The binder covers a mostly helical surface of a ferredoxin from Alphaproteobacteria, where exposed leucine, methionine and phenylalanine side chains form a hydrophobic patch, bordered by charged residues and a short loop. All structures and binding effects described here come from computation rather than experiment.

Target sequence: MNQMSKEMQSCIDECLRCYQVCLGTAMTHCLETGGKHVEPQHFRLMMACAEICRTAAHFMLLNTPHHKHVCGECAEICTECAKDCERIGSMDDCVKACKQCAESCRAMAG

Starting binder sequence: SFAENFRQFARRVIAEAMEGRSEEAGKRKAREDLLQAKALFASALQILLDMDPGSEKMQRRARISKRVFEEEIGAL

The binder is a 76-residue miniprotein with three helices. Helix 1 runs past the target's Leu31, Val38 and Pro40, helix 2 lies over its Leu23 and Met27, and helix 3 reaches its Thr28 and Glu32. Each round is compared with the working design, the best sequence up to that point.

In round 1, A44L is strongly disfavored by the calculation. Binder Ala44, in helix 2, sits against target Leu23 and Met27, and with leucine there the binder cannot be placed reliably. The branched side chain may fit poorly where the helices approach closely.

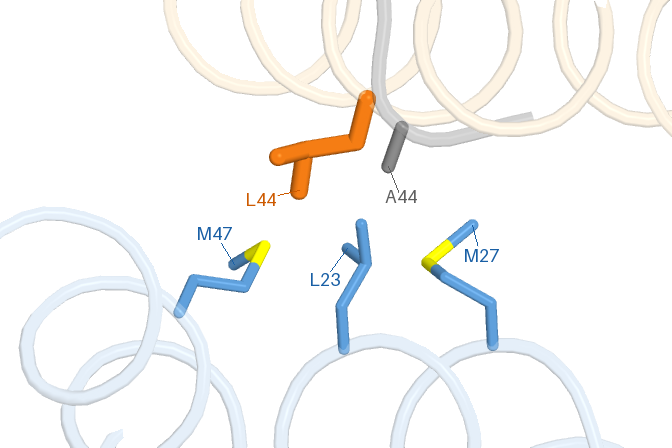
A44L is shown with the old side chain in gray, the new one in orange, and target Leu23, Met27 and Met47 in blue. Only one of the repeated predictions is pictured each time, with dashes for its possible hydrogen bonds; the description keeps to bonds found in a majority of the models.

Round 2 pairs E16R with S22G and is predicted to be deleterious. Binder Glu16, in helix 1, forms a salt bridge with target Arg44, while Ser22, in a binder loop, has no lasting contact. The variant's binding mode is uncertain. Setting arginine opposite arginine is the likelier cause, although the changes are not separated.

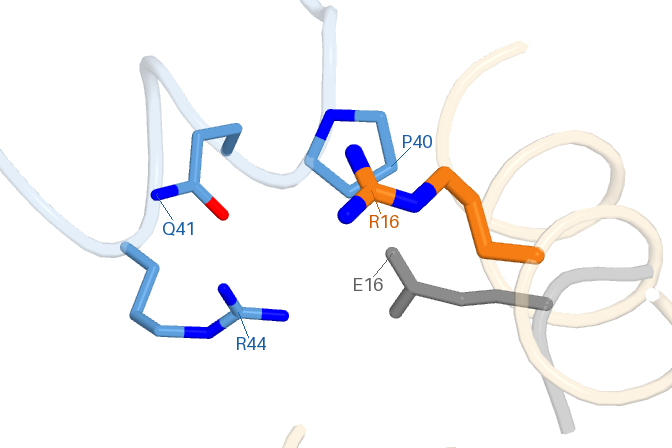
E16R beside target Pro40, Gln41 and Arg44.

F41L, in round 3, is disfavored by the calculation. From helix 2, binder Phe41 nestles among target Met27, Leu31 and Phe43. Leucine yields no dependable model of the complex, which suggests that hydrophobicity alone cannot replace the breadth of the aromatic ring.

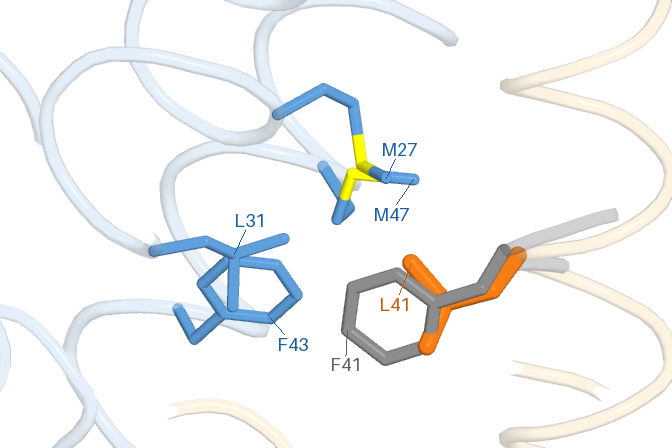
F41L among target Met27, Leu31, Phe43 and Met47.

Round 4 places N5Q and F6W in helix 1, a combination predicted to be highly deleterious. Binder Asn5 hydrogen-bonds to the backbone of target Leu31 and Glu32, and binder Phe6 rests on that same leucine. Both replacements are larger and might crowd this spot, but the variant has no trustworthy placement, and neither change can be singled out.

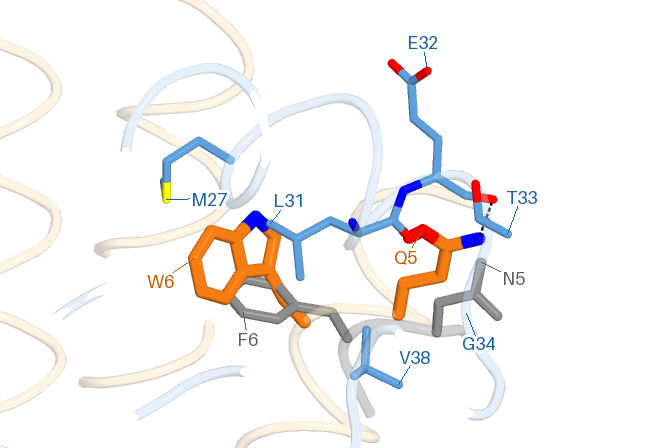
N5Q and F6W near target Leu31, Glu32 and Gly34.

In round 5, E16D is strongly disfavored by the calculation. Aspartate keeps the negative charge that pairs with target Arg44 but is shorter by a methylene group, and the modelled binder no longer settles clearly on the target. Reach therefore seems to matter along with charge.

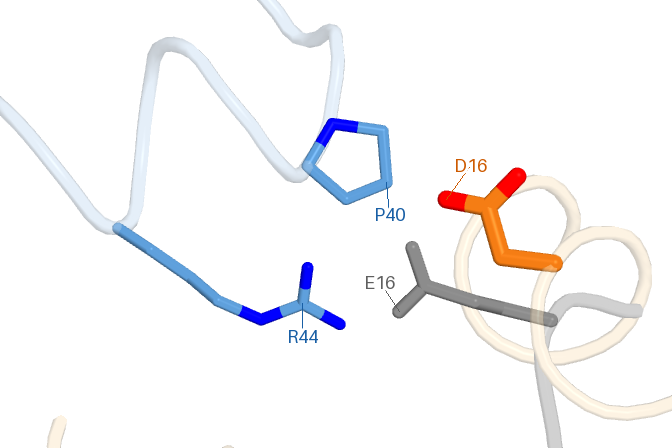
E16D with target Pro40 and Arg44.

Round 6 tests L48A, which is predicted to be highly deleterious. Binder Leu48, in helix 2, leans on target Met27. Alanine probably leaves much of that nonpolar surface uncovered, though the variant's structure is too uncertain to show its contacts.

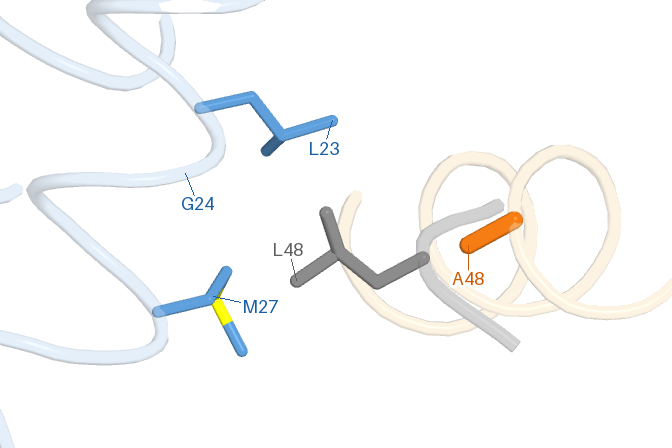
L48A opposite target Leu23, Gly24 and Met27.

R61Y, in round 7, is strongly favored by the calculation. Binder Arg61, in helix 3, lies against target Glu32 and forms a salt bridge with it. Tyrosine keeps the packing and offers a hydrogen bond instead. Its rigid ring may provide a better-defined surface while still giving the carboxylate a partner. R61Y enters the working design.

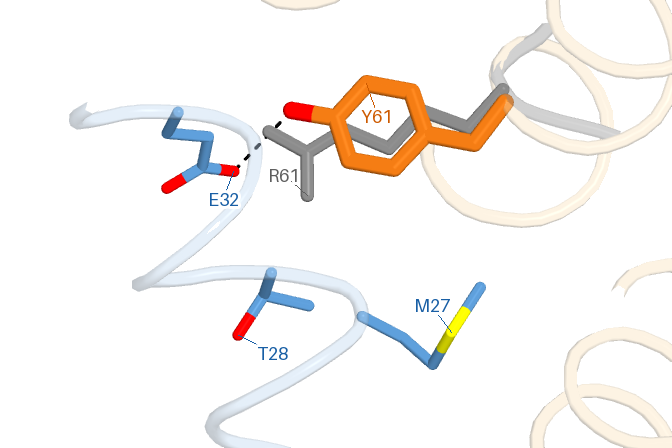
R61Y near target Met27, Thr28 and Glu32.

Round 8 introduces L45Y in helix 2, and it is predicted to be highly beneficial. Like the leucine, binder Tyr45 presses against target Met27, but it also hydrogen-bonds to that residue's backbone. Binder Tyr61 now touches target Thr28 as well. The gain plausibly comes from adding a polar anchor without giving up nonpolar contact, and L45Y is carried forward.

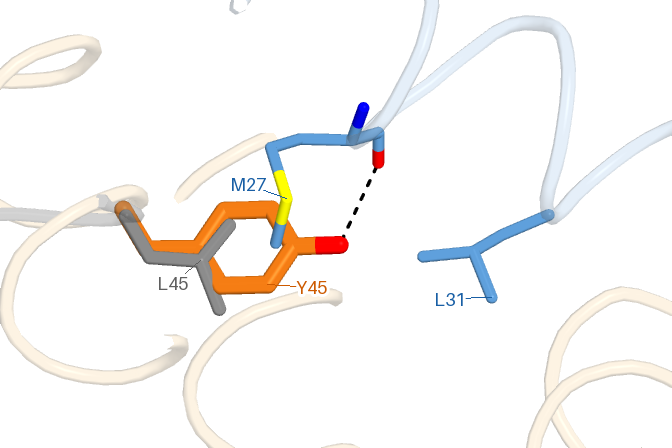
L45Y beside target Met27 and Leu31.

In round 9, N5Y and E16F together are strongly disfavored by the calculation. Binder Asn5 bonds to the target backbone, and binder Glu16 contacts target Pro40 while pairing with Arg44. No convincing complex emerges with the aromatic replacements. Phenylalanine cannot form the salt bridge, a loss consistent with round 5, but the tyrosine may contribute too.

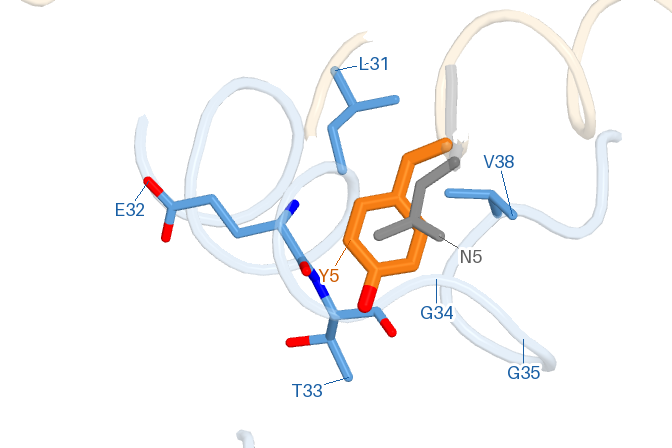
N5Y, with the variant laid onto the earlier design's pose, near target Leu31, Glu32 and Gly34.

M58L, in round 10, is predicted to be neutral. Binder Met58, in helix 3, rests on target Thr28, which leucine only grazes, while binder Asn5 gains contact with target Leu31. The methionine's contact appears to be worth little, and the working design stays as it is.

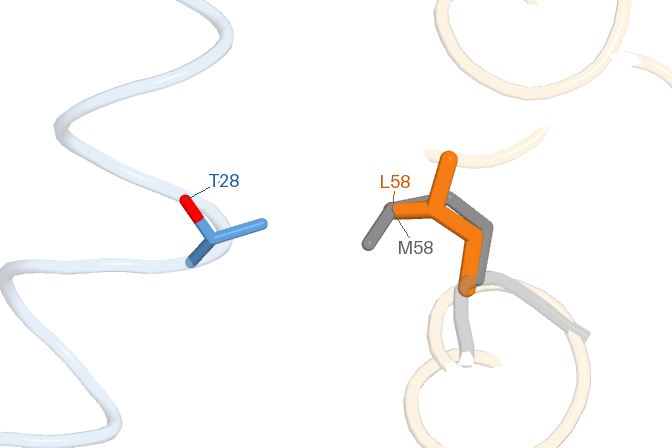
M58L next to target Thr28.

Round 11 tries R12L, which is disfavored by the calculation. Binder Arg12, in helix 1, hydrogen-bonds to the backbone of target Gly35 and lies along Pro40. Leucine touches target Val38 and Pro40 but cannot make the bond, and binder Phe9 and Glu16 lose their contact with that proline. A branched nonpolar residue here may disturb its neighbors' packing.

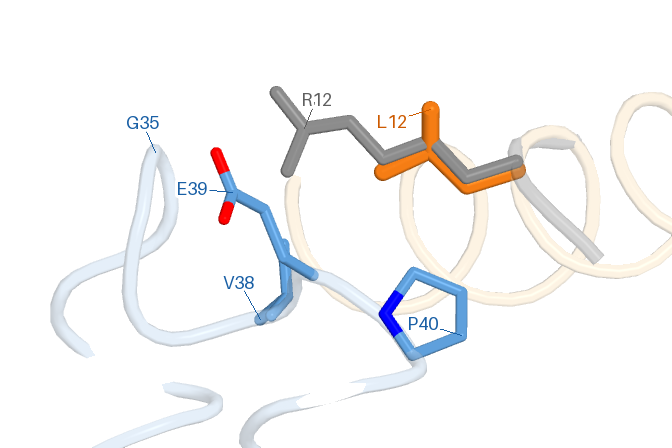
R12L with target Gly35, Val38, Glu39 and Pro40.

In round 12, L48P is predicted to be deleterious. Binder Leu48 by now covers target Leu23 and Met27, whereas proline holds no steady contact. Binder Leu49 picks up target Leu23 and binder Phe41 meets target Leu31, but binder Met51 leaves target Gln20. As with alanine, lost hydrophobic cover is a likely cause, and proline may also distort the helix.

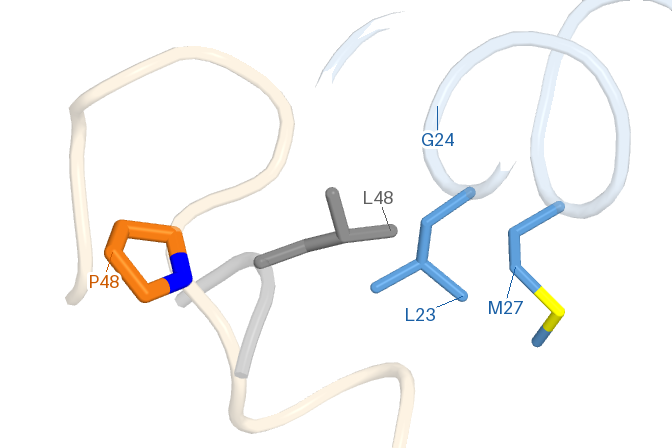
L48P opposite target Leu23, Gly24 and Met27.

Round 13 combines F6V with I47A and is favored by the calculation. Binder Phe6 lies on target Leu31, and binder Ile47, in helix 2, on target Leu23. The smaller valine only brushes target Leu31, and the alanine only brushes target Tyr19 and Leu23. Meanwhile, binder Asn5 and Phe41 gain contact with target Leu31. Trimming may let these neighbors seat better, though neither change can be credited alone. Both join the working design.

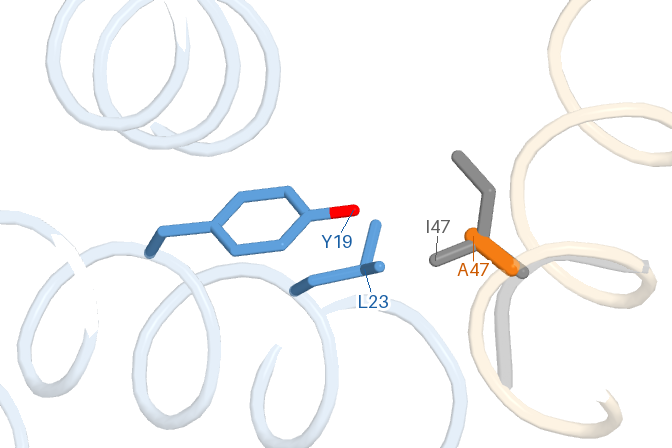
I47A near target Tyr19 and Leu23.

M58T, in round 14, is predicted to be neutral. Threonine gives up the methionine's contact with target Thr28 at no evident cost, in agreement with round 10. The working design retains Met58.

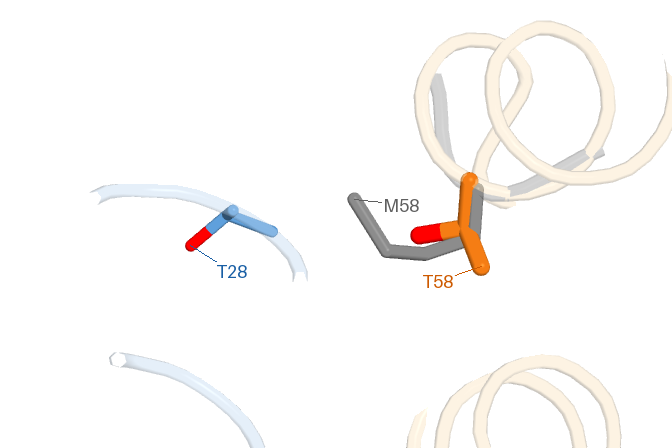
M58T next to target Thr28.

Round 15 joins F9S to M58R, and the pair is strongly disfavored by the calculation. Binder Phe9, in helix 1, fits among target Val38, Pro40 and Phe43, and binder Met58 meets target Thr28. Neither replacement keeps a stable contact. The binder shifts, its Asn5 leaving target Gly34 and its Gln8 losing both target Val38 and a hydrogen bond to the Gly35 backbone. Since position 58 tolerates other changes, removal of the ring is the more probable cause.

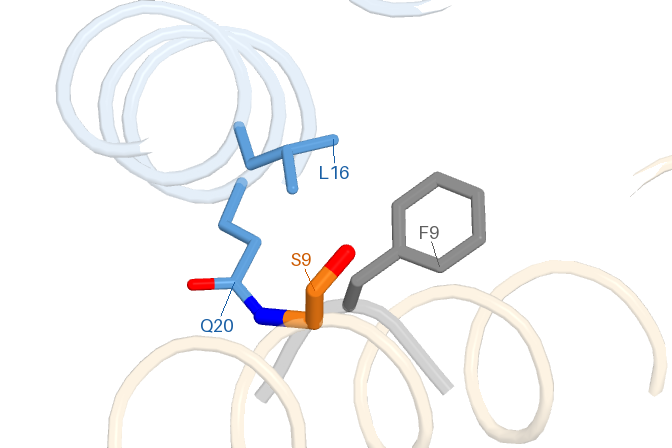
F9S, with the old binder laid onto the new pose, alongside target Leu16 and Gln20.

In round 16, F9Y with A39E is predicted to be neutral. Tyrosine preserves the phenylalanine's contacts with target Val38, Pro40 and Phe43, suggesting that either ring serves. Binder position 39, in helix 2, stays clear of the target as alanine or glutamate. Neither change is kept.

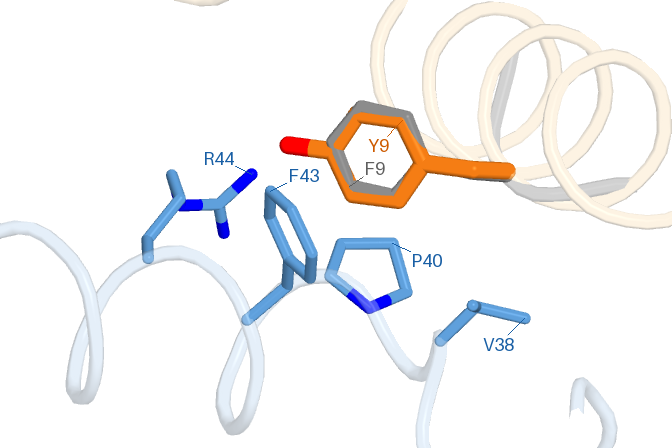
F9Y among target Val38, Pro40, Phe43 and Arg44.

N5A, in round 17, is neither favored nor disfavored by the calculation. Alanine still touches target Leu31 but loses the asparagine's backbone hydrogen bonds and its contact with target Gly34. Such bonds may yield little net gain because water can satisfy the same groups. Binder Asn5 remains.

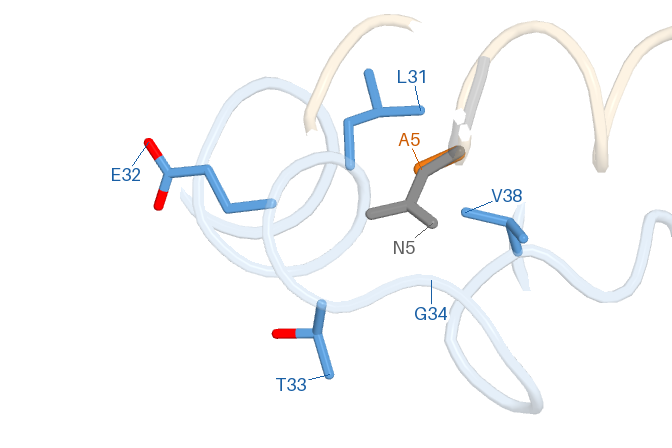
N5A near target Leu31, Glu32 and Gly34.

Round 18 tests R12E, which is predicted to be neutral. Glutamate stays against target Pro40 without bonding to the Gly35 backbone, so neither that bond nor the positive charge seems essential. The leucine penalty in round 11 thus more likely reflects its shape or nonpolar character. The working design keeps Arg12.

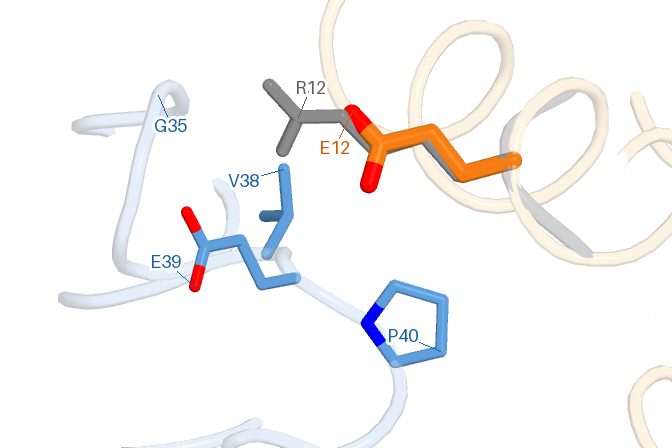
R12E with target Gly35, Val38, Glu39 and Pro40.

In round 19, A44R is predicted to be neutral. Binder Ala44 now touches only target Met27. Arginine extends to target Leu23 and Met47 as well and forms a salt bridge with target Glu51, while binder Leu40 loses its contact with Met47. The gains and losses may cancel, and alanine stays. Size alone therefore cannot explain round 1: a flexible chain may find room where a branched one cannot, although the surrounding design also differs.

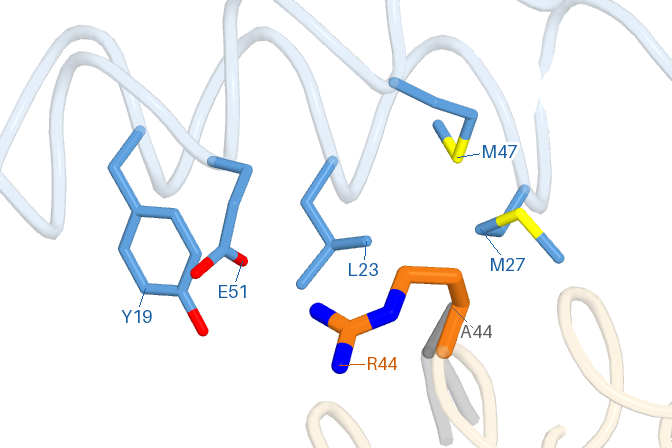
A44R among target Tyr19, Leu23, Met27, Met47 and Glu51.

The best design overall carries F6V, L45Y, I47A and R61Y, and it is strongly favored by the calculation over the starting binder.

Final binder sequence: SFAENVRQFARRVIAEAMEGRSEEAGKRKAREDLLQAKALFASAYQALLDMDPGSEKMQRYARISKRVFEEEIGAL

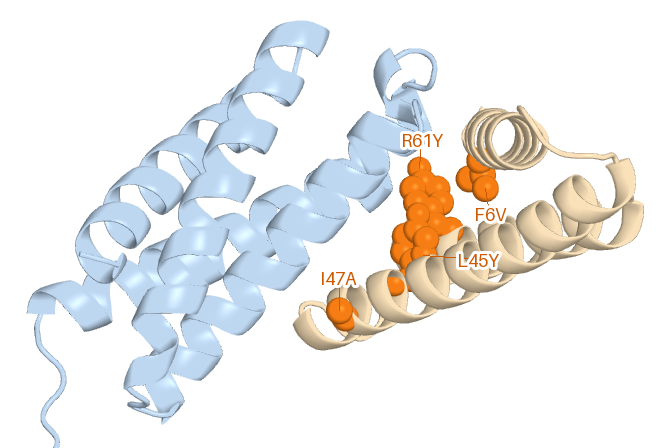
The whole final complex, with the target in pale blue, the binder in pale orange and the side chains that differ from the start as orange spheres.

Against this target, the predictions favor a hydrophobic center with well-placed polar groups around it. On the binder, that means an aromatic ring at position 9 for target Val38, Pro40 and Phe43, phenylalanine at 41 for target Met27, Leu31 and Phe43, and leucine at 48 for target Leu23 and Met27. Glutamate at 16 supplies the charge and reach to meet target Arg44. The largest predicted gains come from tyrosines at 45 and 61, which combine packing with hydrogen bonds to the target's Met27 backbone and Glu32, respectively. Smaller residues at 6 and 47 are favored as a pair.

Binder positions 5, 12, 44 and 58 accept some replacements without predicted benefit. The calculations argue against leucine at 12 or 44, against shortening Glu16 or, probably, removing its negative charge, and against cutting back Phe41, Leu48 or, by inference, Phe9.